# Reshaping a nanobody against a Microbacterium DUF1643 protein

The target, a DUF1643 domain-containing protein from an unclassified Microbacterium: MPGLTKRGKYTRRLLAILANPSLDQYSRTARRVQAAGTLLGFPDITIANLFAEPSKSSRDIRLLGCDRHGWLKARDLISRELRSADAVLLGFGTIPVSGLAKAHLDDQKAWLRRQLELASHAYVWQVGNARHPSRWHQYLSDRHGRTSGGTFEERLVEQLRQVPISDALSA

The starting nanobody: QVQLQESGGGLVQAGGSLRLSCAVSGITVENGVMYWYRQAPGKQRELVAIILGYNGTRYADSAKGRFTISRDNTKNTVYLQMDNLKPEDTAVYYCNANFGYERYWGQGTQVTVSS

The site combines the target's helical residues Leu39, Leu40, Val157 and Glu158 with strand residues Tyr123, Trp125, Gln126 and Arg161 to Val163. Nearby loops supply Arg12, Phe42 and Leu160. The nanobody meets this surface with its three CDR loops and part of its framework. Numbering runs sequentially along each chain, without an antibody scheme.

All structures and effects on binding here come from computation, not experiment. Each mutant is built from and compared with the best design so far, called the parent.

## Position 54 in CDR2 and the CDR3 loop

The first mutant changes tyrosine 54 to tryptophan and glycine 100 to asparagine. Tyr54 rests against the target's Arg12 and Phe42, while the backbone of Gly100 hydrogen-bonds to the target's Arg161 and Gln162. The pair scores far below the parent. No reliable pose emerges; added bulk at either position could be responsible.

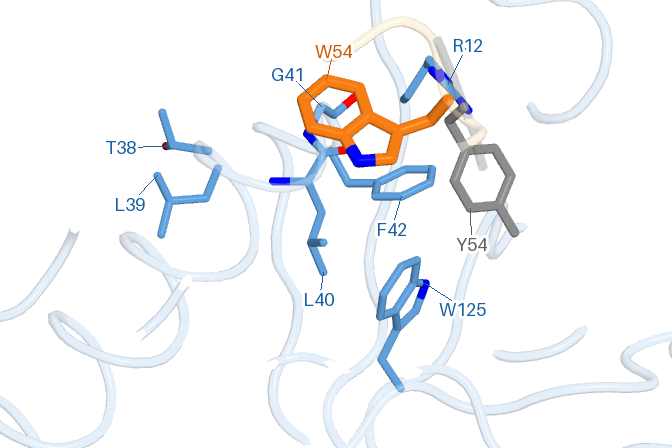
Tyrosine 54 to tryptophan, overlaid on the parent's pose near the target's Arg12 and Phe42, with the old side chain gray, the new one orange and target residues blue. Dashes in these pictures mark polar contacts in a single prediction; a bond that most other predictions lack is treated as absent in the text.

Changing tyrosine 54 to glycine and glycine 100 to alanine involves the same contacts. This mutant is a much poorer predicted binder, and its placement is uncertain. Losing the ring may uncover the target's Phe42, and even a methyl group might disturb the close backbone pairing at position 100.

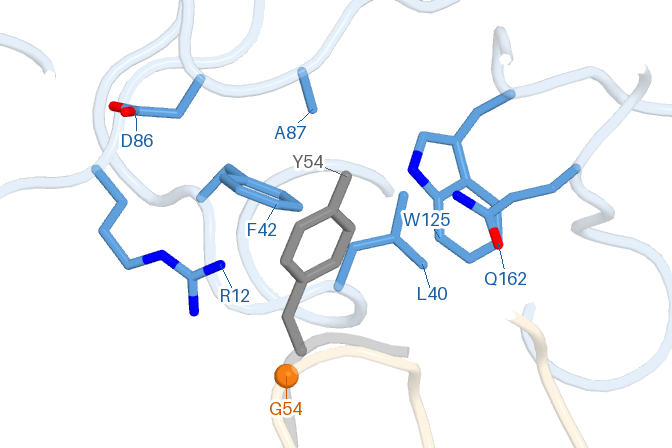
Tyrosine 54 to glycine, overlaid on the parent's pose near the target's Arg12, Leu40 and Phe42.

Next, glycine 100 to tyrosine accompanies tyrosine 101 to asparagine. Beside the backbone bonds of Gly100, Tyr101 hydrogen-bonds to the target's Gln126 and touches Asn129, Arg161, Val163 and Asp167. The mutant ranks far lower, with no dependable model of the complex. A ring moved along by one residue probably cannot cover the same surface.

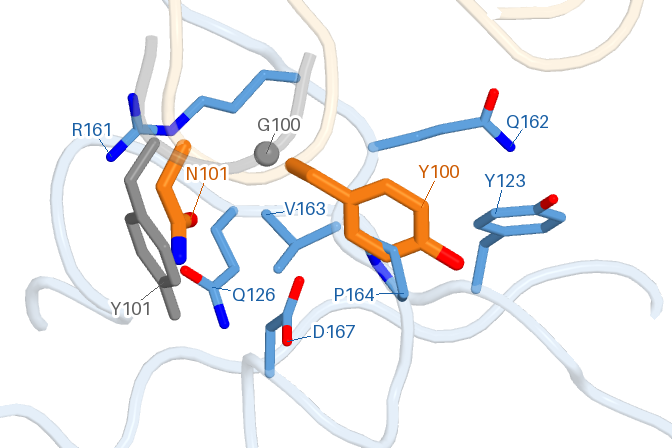
Glycine 100 to tyrosine and tyrosine 101 to asparagine, overlaid on the parent's pose near the target's Gln126, Arg161 and Val163.

## The CDR1 edge and the loops across the site

Glutamate 30 to histidine alters a CDR1 residue that only grazes the target's Gln162. The change is predicted to be harmful. His30 is just as peripheral, but the framework's Tyr37 loses its hydrogen bond to the target's Glu158, so the effect may be indirect.

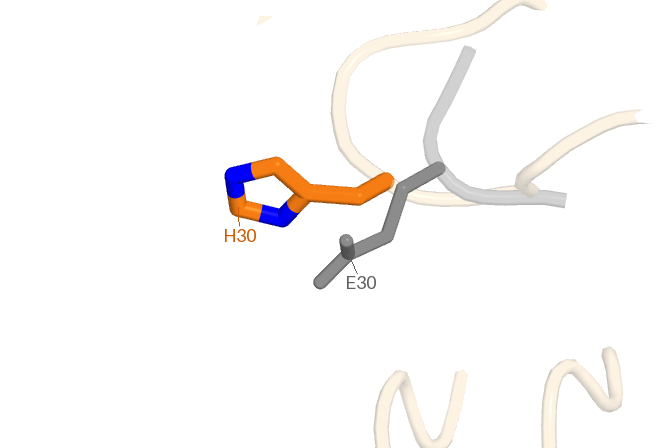
Glutamate 30 to histidine, with no target residue near enough to draw.

Asparagine 98 to tryptophan is paired with tyrosine 101 to glutamine. Asn98 bonds to the backbone of the target's Glu158 and lies against Arg161, which Tyr101 also touches. Together the changes are predicted to destabilize the complex severely. The pose is unreliable, but crowding at 98 and loss of the ring at 101 are both plausible causes.

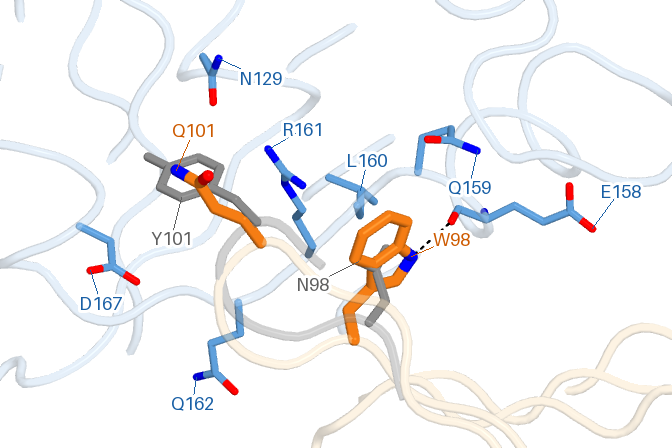
Asparagine 98 to tryptophan and tyrosine 101 to glutamine, near the target's Asn129, Glu158 and Arg161.

Another mutant changes tyrosine 54 to arginine and asparagine 98 to arginine, replacing residues that touch the target's Arg12 and Arg161, respectively. It scores below the parent and cannot be placed with confidence. Each new positive charge could end up near a target arginine, though repulsion remains a guess.

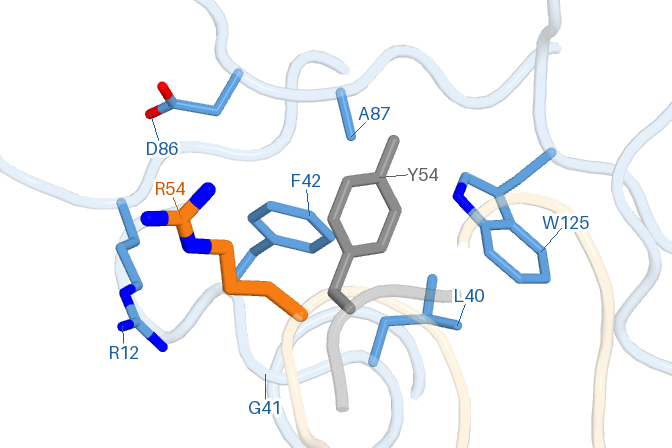
Tyrosine 54 to arginine, near the target's Arg12, Phe42 and Asp86.

Tyrosine 54 to arginine is then combined with phenylalanine 99 to tyrosine. The old rings meet the target's Arg12 and Phe42, and its Tyr123 and Pro164, respectively. The result ranks far lower, again without a trustworthy pose. Arg54 is a shared suspect, but it is never tested alone.

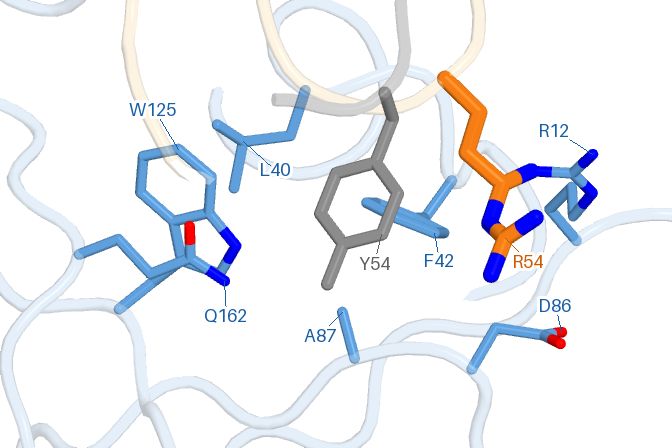
Tyrosine 54 to arginine, near the target's Arg12, Leu40 and Phe42.

## Around the target's Trp125 and Arg161

Valine 33 to threonine comes with leucine 52 to isoleucine. Val33 in CDR1 contacts the target's Trp125, and Leu52 in CDR2 contacts its Leu40. This mutant is a better predicted binder and becomes the parent. Thr33 hydrogen-bonds to the backbone of the target's Leu160, while Ile52 reaches Leu40, Trp125, Val157 and Leu160. Both changes roughly preserve size, so the gain may come from a well-placed hydroxyl, a snugger nonpolar fit, or both.

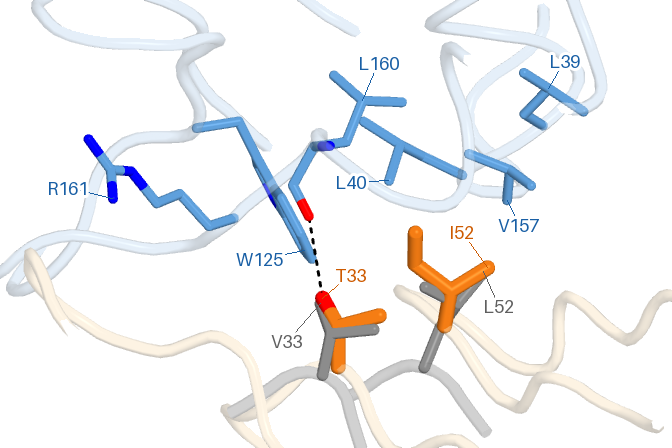
Valine 33 to threonine and leucine 52 to isoleucine, near the target's Leu40, Trp125, Val157 and Leu160.

On this parent, asparagine 98 to serine joins glycine 100 to leucine. Both old residues contact the target's Arg161, and Gly100 also pairs with the Gln162 backbone. The combination is predicted to be harmful. Ser98 bonds to the target's Arg161 and Leu100 touches Tyr123, Val163 and Pro164, but the backbone bonds at 100 disappear, as do bonds from the nanobody's Thr33 and Tyr35. The added nonpolar contact apparently fails to compensate.

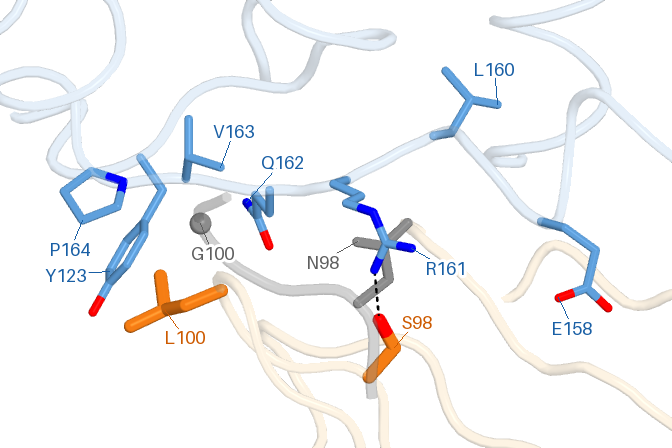
Asparagine 98 to serine and glycine 100 to leucine, near the target's Tyr123, Arg161 and Val163.

Isoleucine 52 to leucine is tried with tyrosine 54 to threonine. Ile52 occupies the nonpolar patch around the target's Trp125. In this parent, Tyr54 lies against the target's Arg12 and Phe42 and hydrogen-bonds to Arg12 and the Leu40 backbone. The mutant scores far below the parent and has no credible pose. Since the starting design accommodates Leu52, the missing ring is the likelier cause.

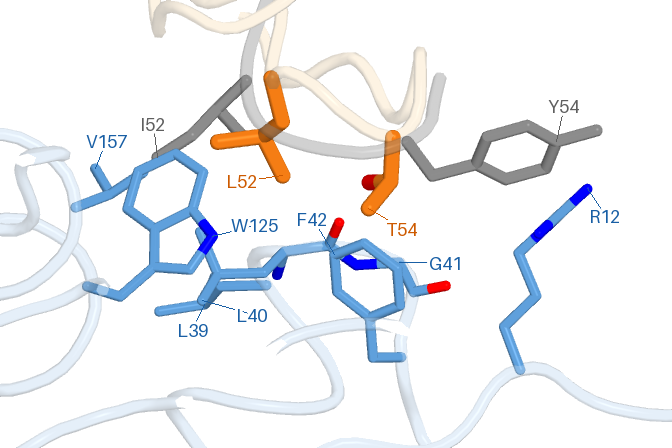
Isoleucine 52 to leucine and tyrosine 54 to threonine, overlaid on the parent's pose near the target's Arg12, Leu40 and Phe42.

## The rim and the target's Glu158

Glutamate 30 to arginine reverses a charge that has no stable target contact in this parent. The mutant is a much poorer predicted binder. Arg30 merely brushes the target's Gln162, so contacts do not explain the drop. Both this change and the earlier histidine remove a negative charge, which may matter for loop shape or overall electrostatics.

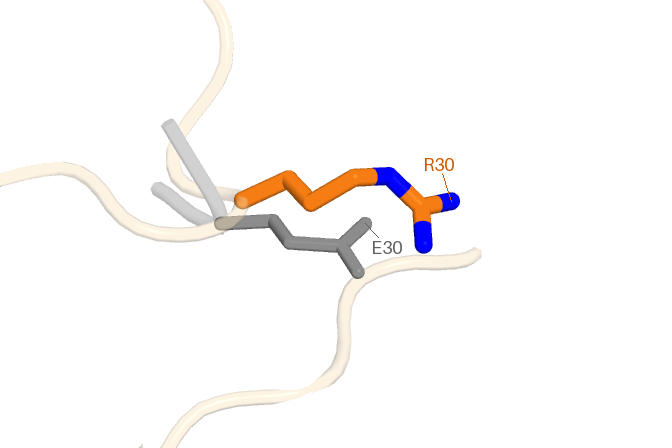
Glutamate 30 to arginine, with no target residue within drawing range.

Isoleucine 50 to valine and arginine 103 to glutamine shorten two side chains. Ile50 touches the target's Val157, and Arg103 bonds to the Glu158 backbone. The pair ranks lower. Val50 keeps its contact, but Gln103 only skims the target's Arg161, and the nanobody's Thr33, Phe99 and Tyr101 also lose interactions. Arginine's reach and charge may suit the region around the target's Glu158, though Val50 could contribute to the loss.

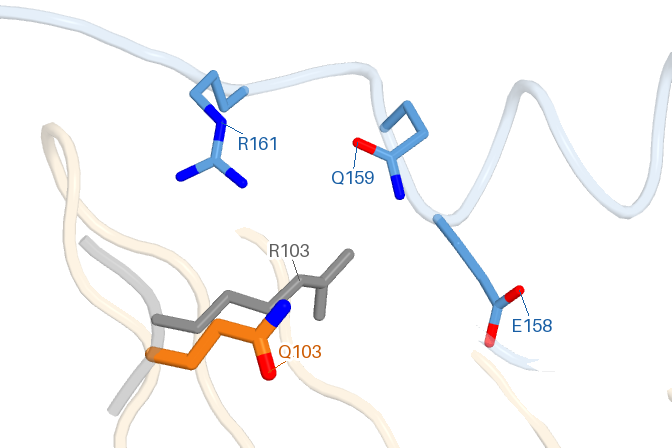
Arginine 103 to glutamine, near the target's Glu158, Gln159 and Arg161.

## The target's strands and the Phe42 loop

Glycine 100 to leucine is now made alone, at the residue whose backbone bonds to the target's Arg161 and Gln162. It is predicted to destabilize the complex. Leu100 keeps the Arg161 bond and touches the target's Val163 and Pro164, but loses the Gln162 pairing. Other bonds rearrange: Arg103 gains a salt bridge to the target's Glu158, while Thr33 loses its bond. Glycine probably permits a close approach to the strand that side chains hinder, consistent with every replacement tried here.

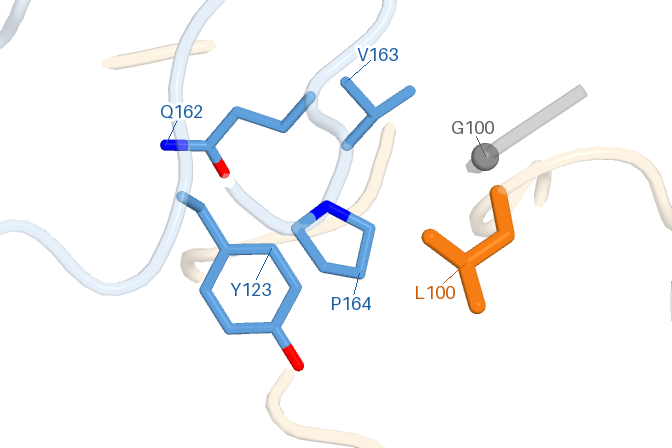
Glycine 100 to leucine, near the target's Tyr123, Gln162, Val163 and Pro164.

Tyrosine 54 to phenylalanine and phenylalanine 99 to tyrosine remove one hydroxyl and add another. Tyr54 bonds to the target's Arg12, and Phe99 lies against its Tyr123, Gln162 and Pro164. The mutant scores below the parent. Phe54 stays against the target's Arg12 and Phe42 without the Arg12 hydrogen bond, Tyr99 loses the Gln162 contact, and the Thr33 bond goes. The new hydroxyl finds no target partner, but either change could account for the decline.

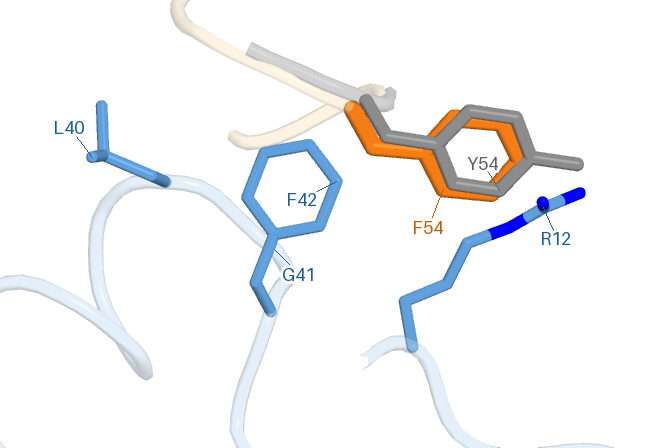
Tyrosine 54 to phenylalanine, near the target's Arg12, Gly41 and Phe42.

Glycine 56 to serine, at a CDR2 position just brushing the target's Leu39, is combined with phenylalanine 99 to leucine, on the Tyr123 patch. These changes are predicted to be harmful. Ser56 gains a hydrogen bond to the backbone of the target's Leu39, but Leu99 retains only Tyr123, and the Thr33 bond is lost. Leucine may cover this patch less well than a flat ring.

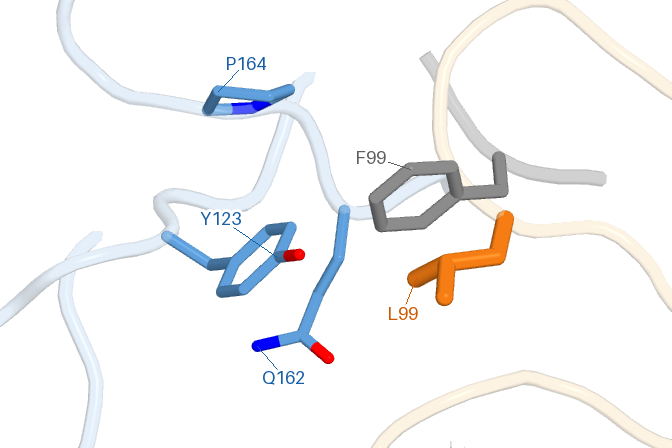
Phenylalanine 99 to leucine, near the target's Tyr123, Gln162 and Pro164.

Asparagine 31 to histidine changes a CDR1 residue that also leans on the target's Tyr123. The mutant ranks higher and takes over as parent. His31 keeps that contact and adds a hydrogen bond to the target's Gln162. Its polar ring probably suits a spot with both an aromatic neighbor and an amide.

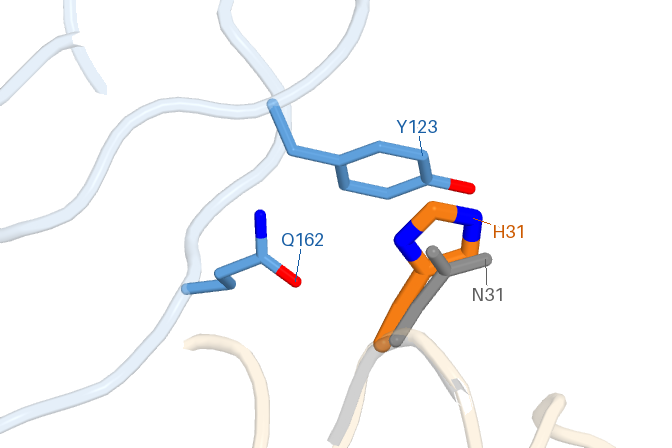
Asparagine 31 to histidine, near the target's Tyr123 and Gln162.

Tyrosine 54 to phenylalanine is next paired with asparagine 98 to lysine. Tyr54 still bonds to the target's Arg12, while Asn98 simply rests against its Arg161. The mutant scores above the parent and is carried forward. Phe54 keeps the ring contacts and the backbone bond to the target's Leu40. Lys98 hydrogen-bonds to the backbone of the target's Val157, Glu158 and Leu160.

Tyr35 now bonds to the side chain of the target's Glu158, and Arg103 forms a salt bridge with it, although Thr33 loses its bond and Ile52 leaves Val157. Lysine's slender, amine-tipped chain may fit carbonyls near a helix end in a way that serine, arginine and tryptophan cannot. Neither change is isolated, however, so the credit belongs to the pair.

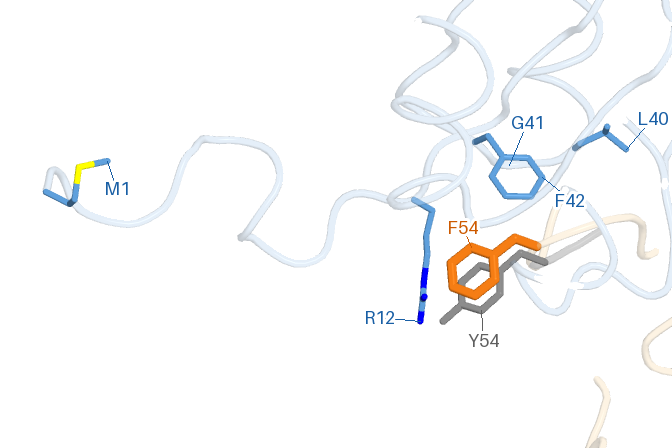
Tyrosine 54 to phenylalanine, near the target's Arg12, Leu40 and Phe42.

## What the target asks of a binder

That mutant is the best overall, a far better predicted binder than the start, with a confidently modelled interface. It carries His31, Thr33, Ile52, Phe54 and Lys98.

Its sequence: QVQLQESGGGLVQAGGSLRLSCAVSGITVEHGTMYWYRQAPGKQRELVAIIIGFNGTRYADSAKGRFTISRDNTKNTVYLQMDNLKPEDTAVYYCNAKFGYERYWGQGTQVTVSS

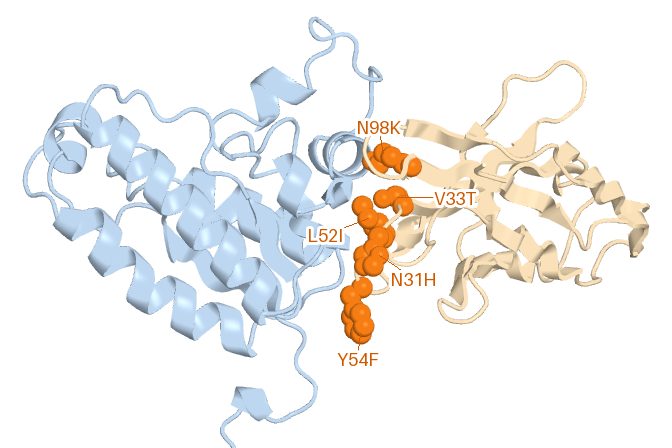
The final complex, with the target pale blue, the nanobody pale orange and side chains that differ from the start as orange spheres.

The predictions favor nonpolar side chains in CDR2: isoleucines at 50 and 52 against the target's Val157, Leu40 and Trp125, and phenylalanine or tyrosine at 54 against its Arg12 and Phe42. Along the target's strands, they favor His31 and Phe99 at Tyr123, Tyr101 at Gln126 and Val163, and glycine at 100 for close backbone contact. Around the target's Glu158, they favor hydrogen-bond donors, with Lys98 reaching the backbone and Tyr35 and Arg103 meeting the carboxylate. Thr33 is retained, though its hydrogen bond is not.

The modelled results argue against adding a side chain at 100 or putting a basic residue in place of Glu30. More tentatively, because the evidence comes from paired changes, they discourage removing the rings at 54, 99 or 101, enlarging the ring at 54, or shortening Arg103. A new contact is favored only when the interface as a whole gains from it.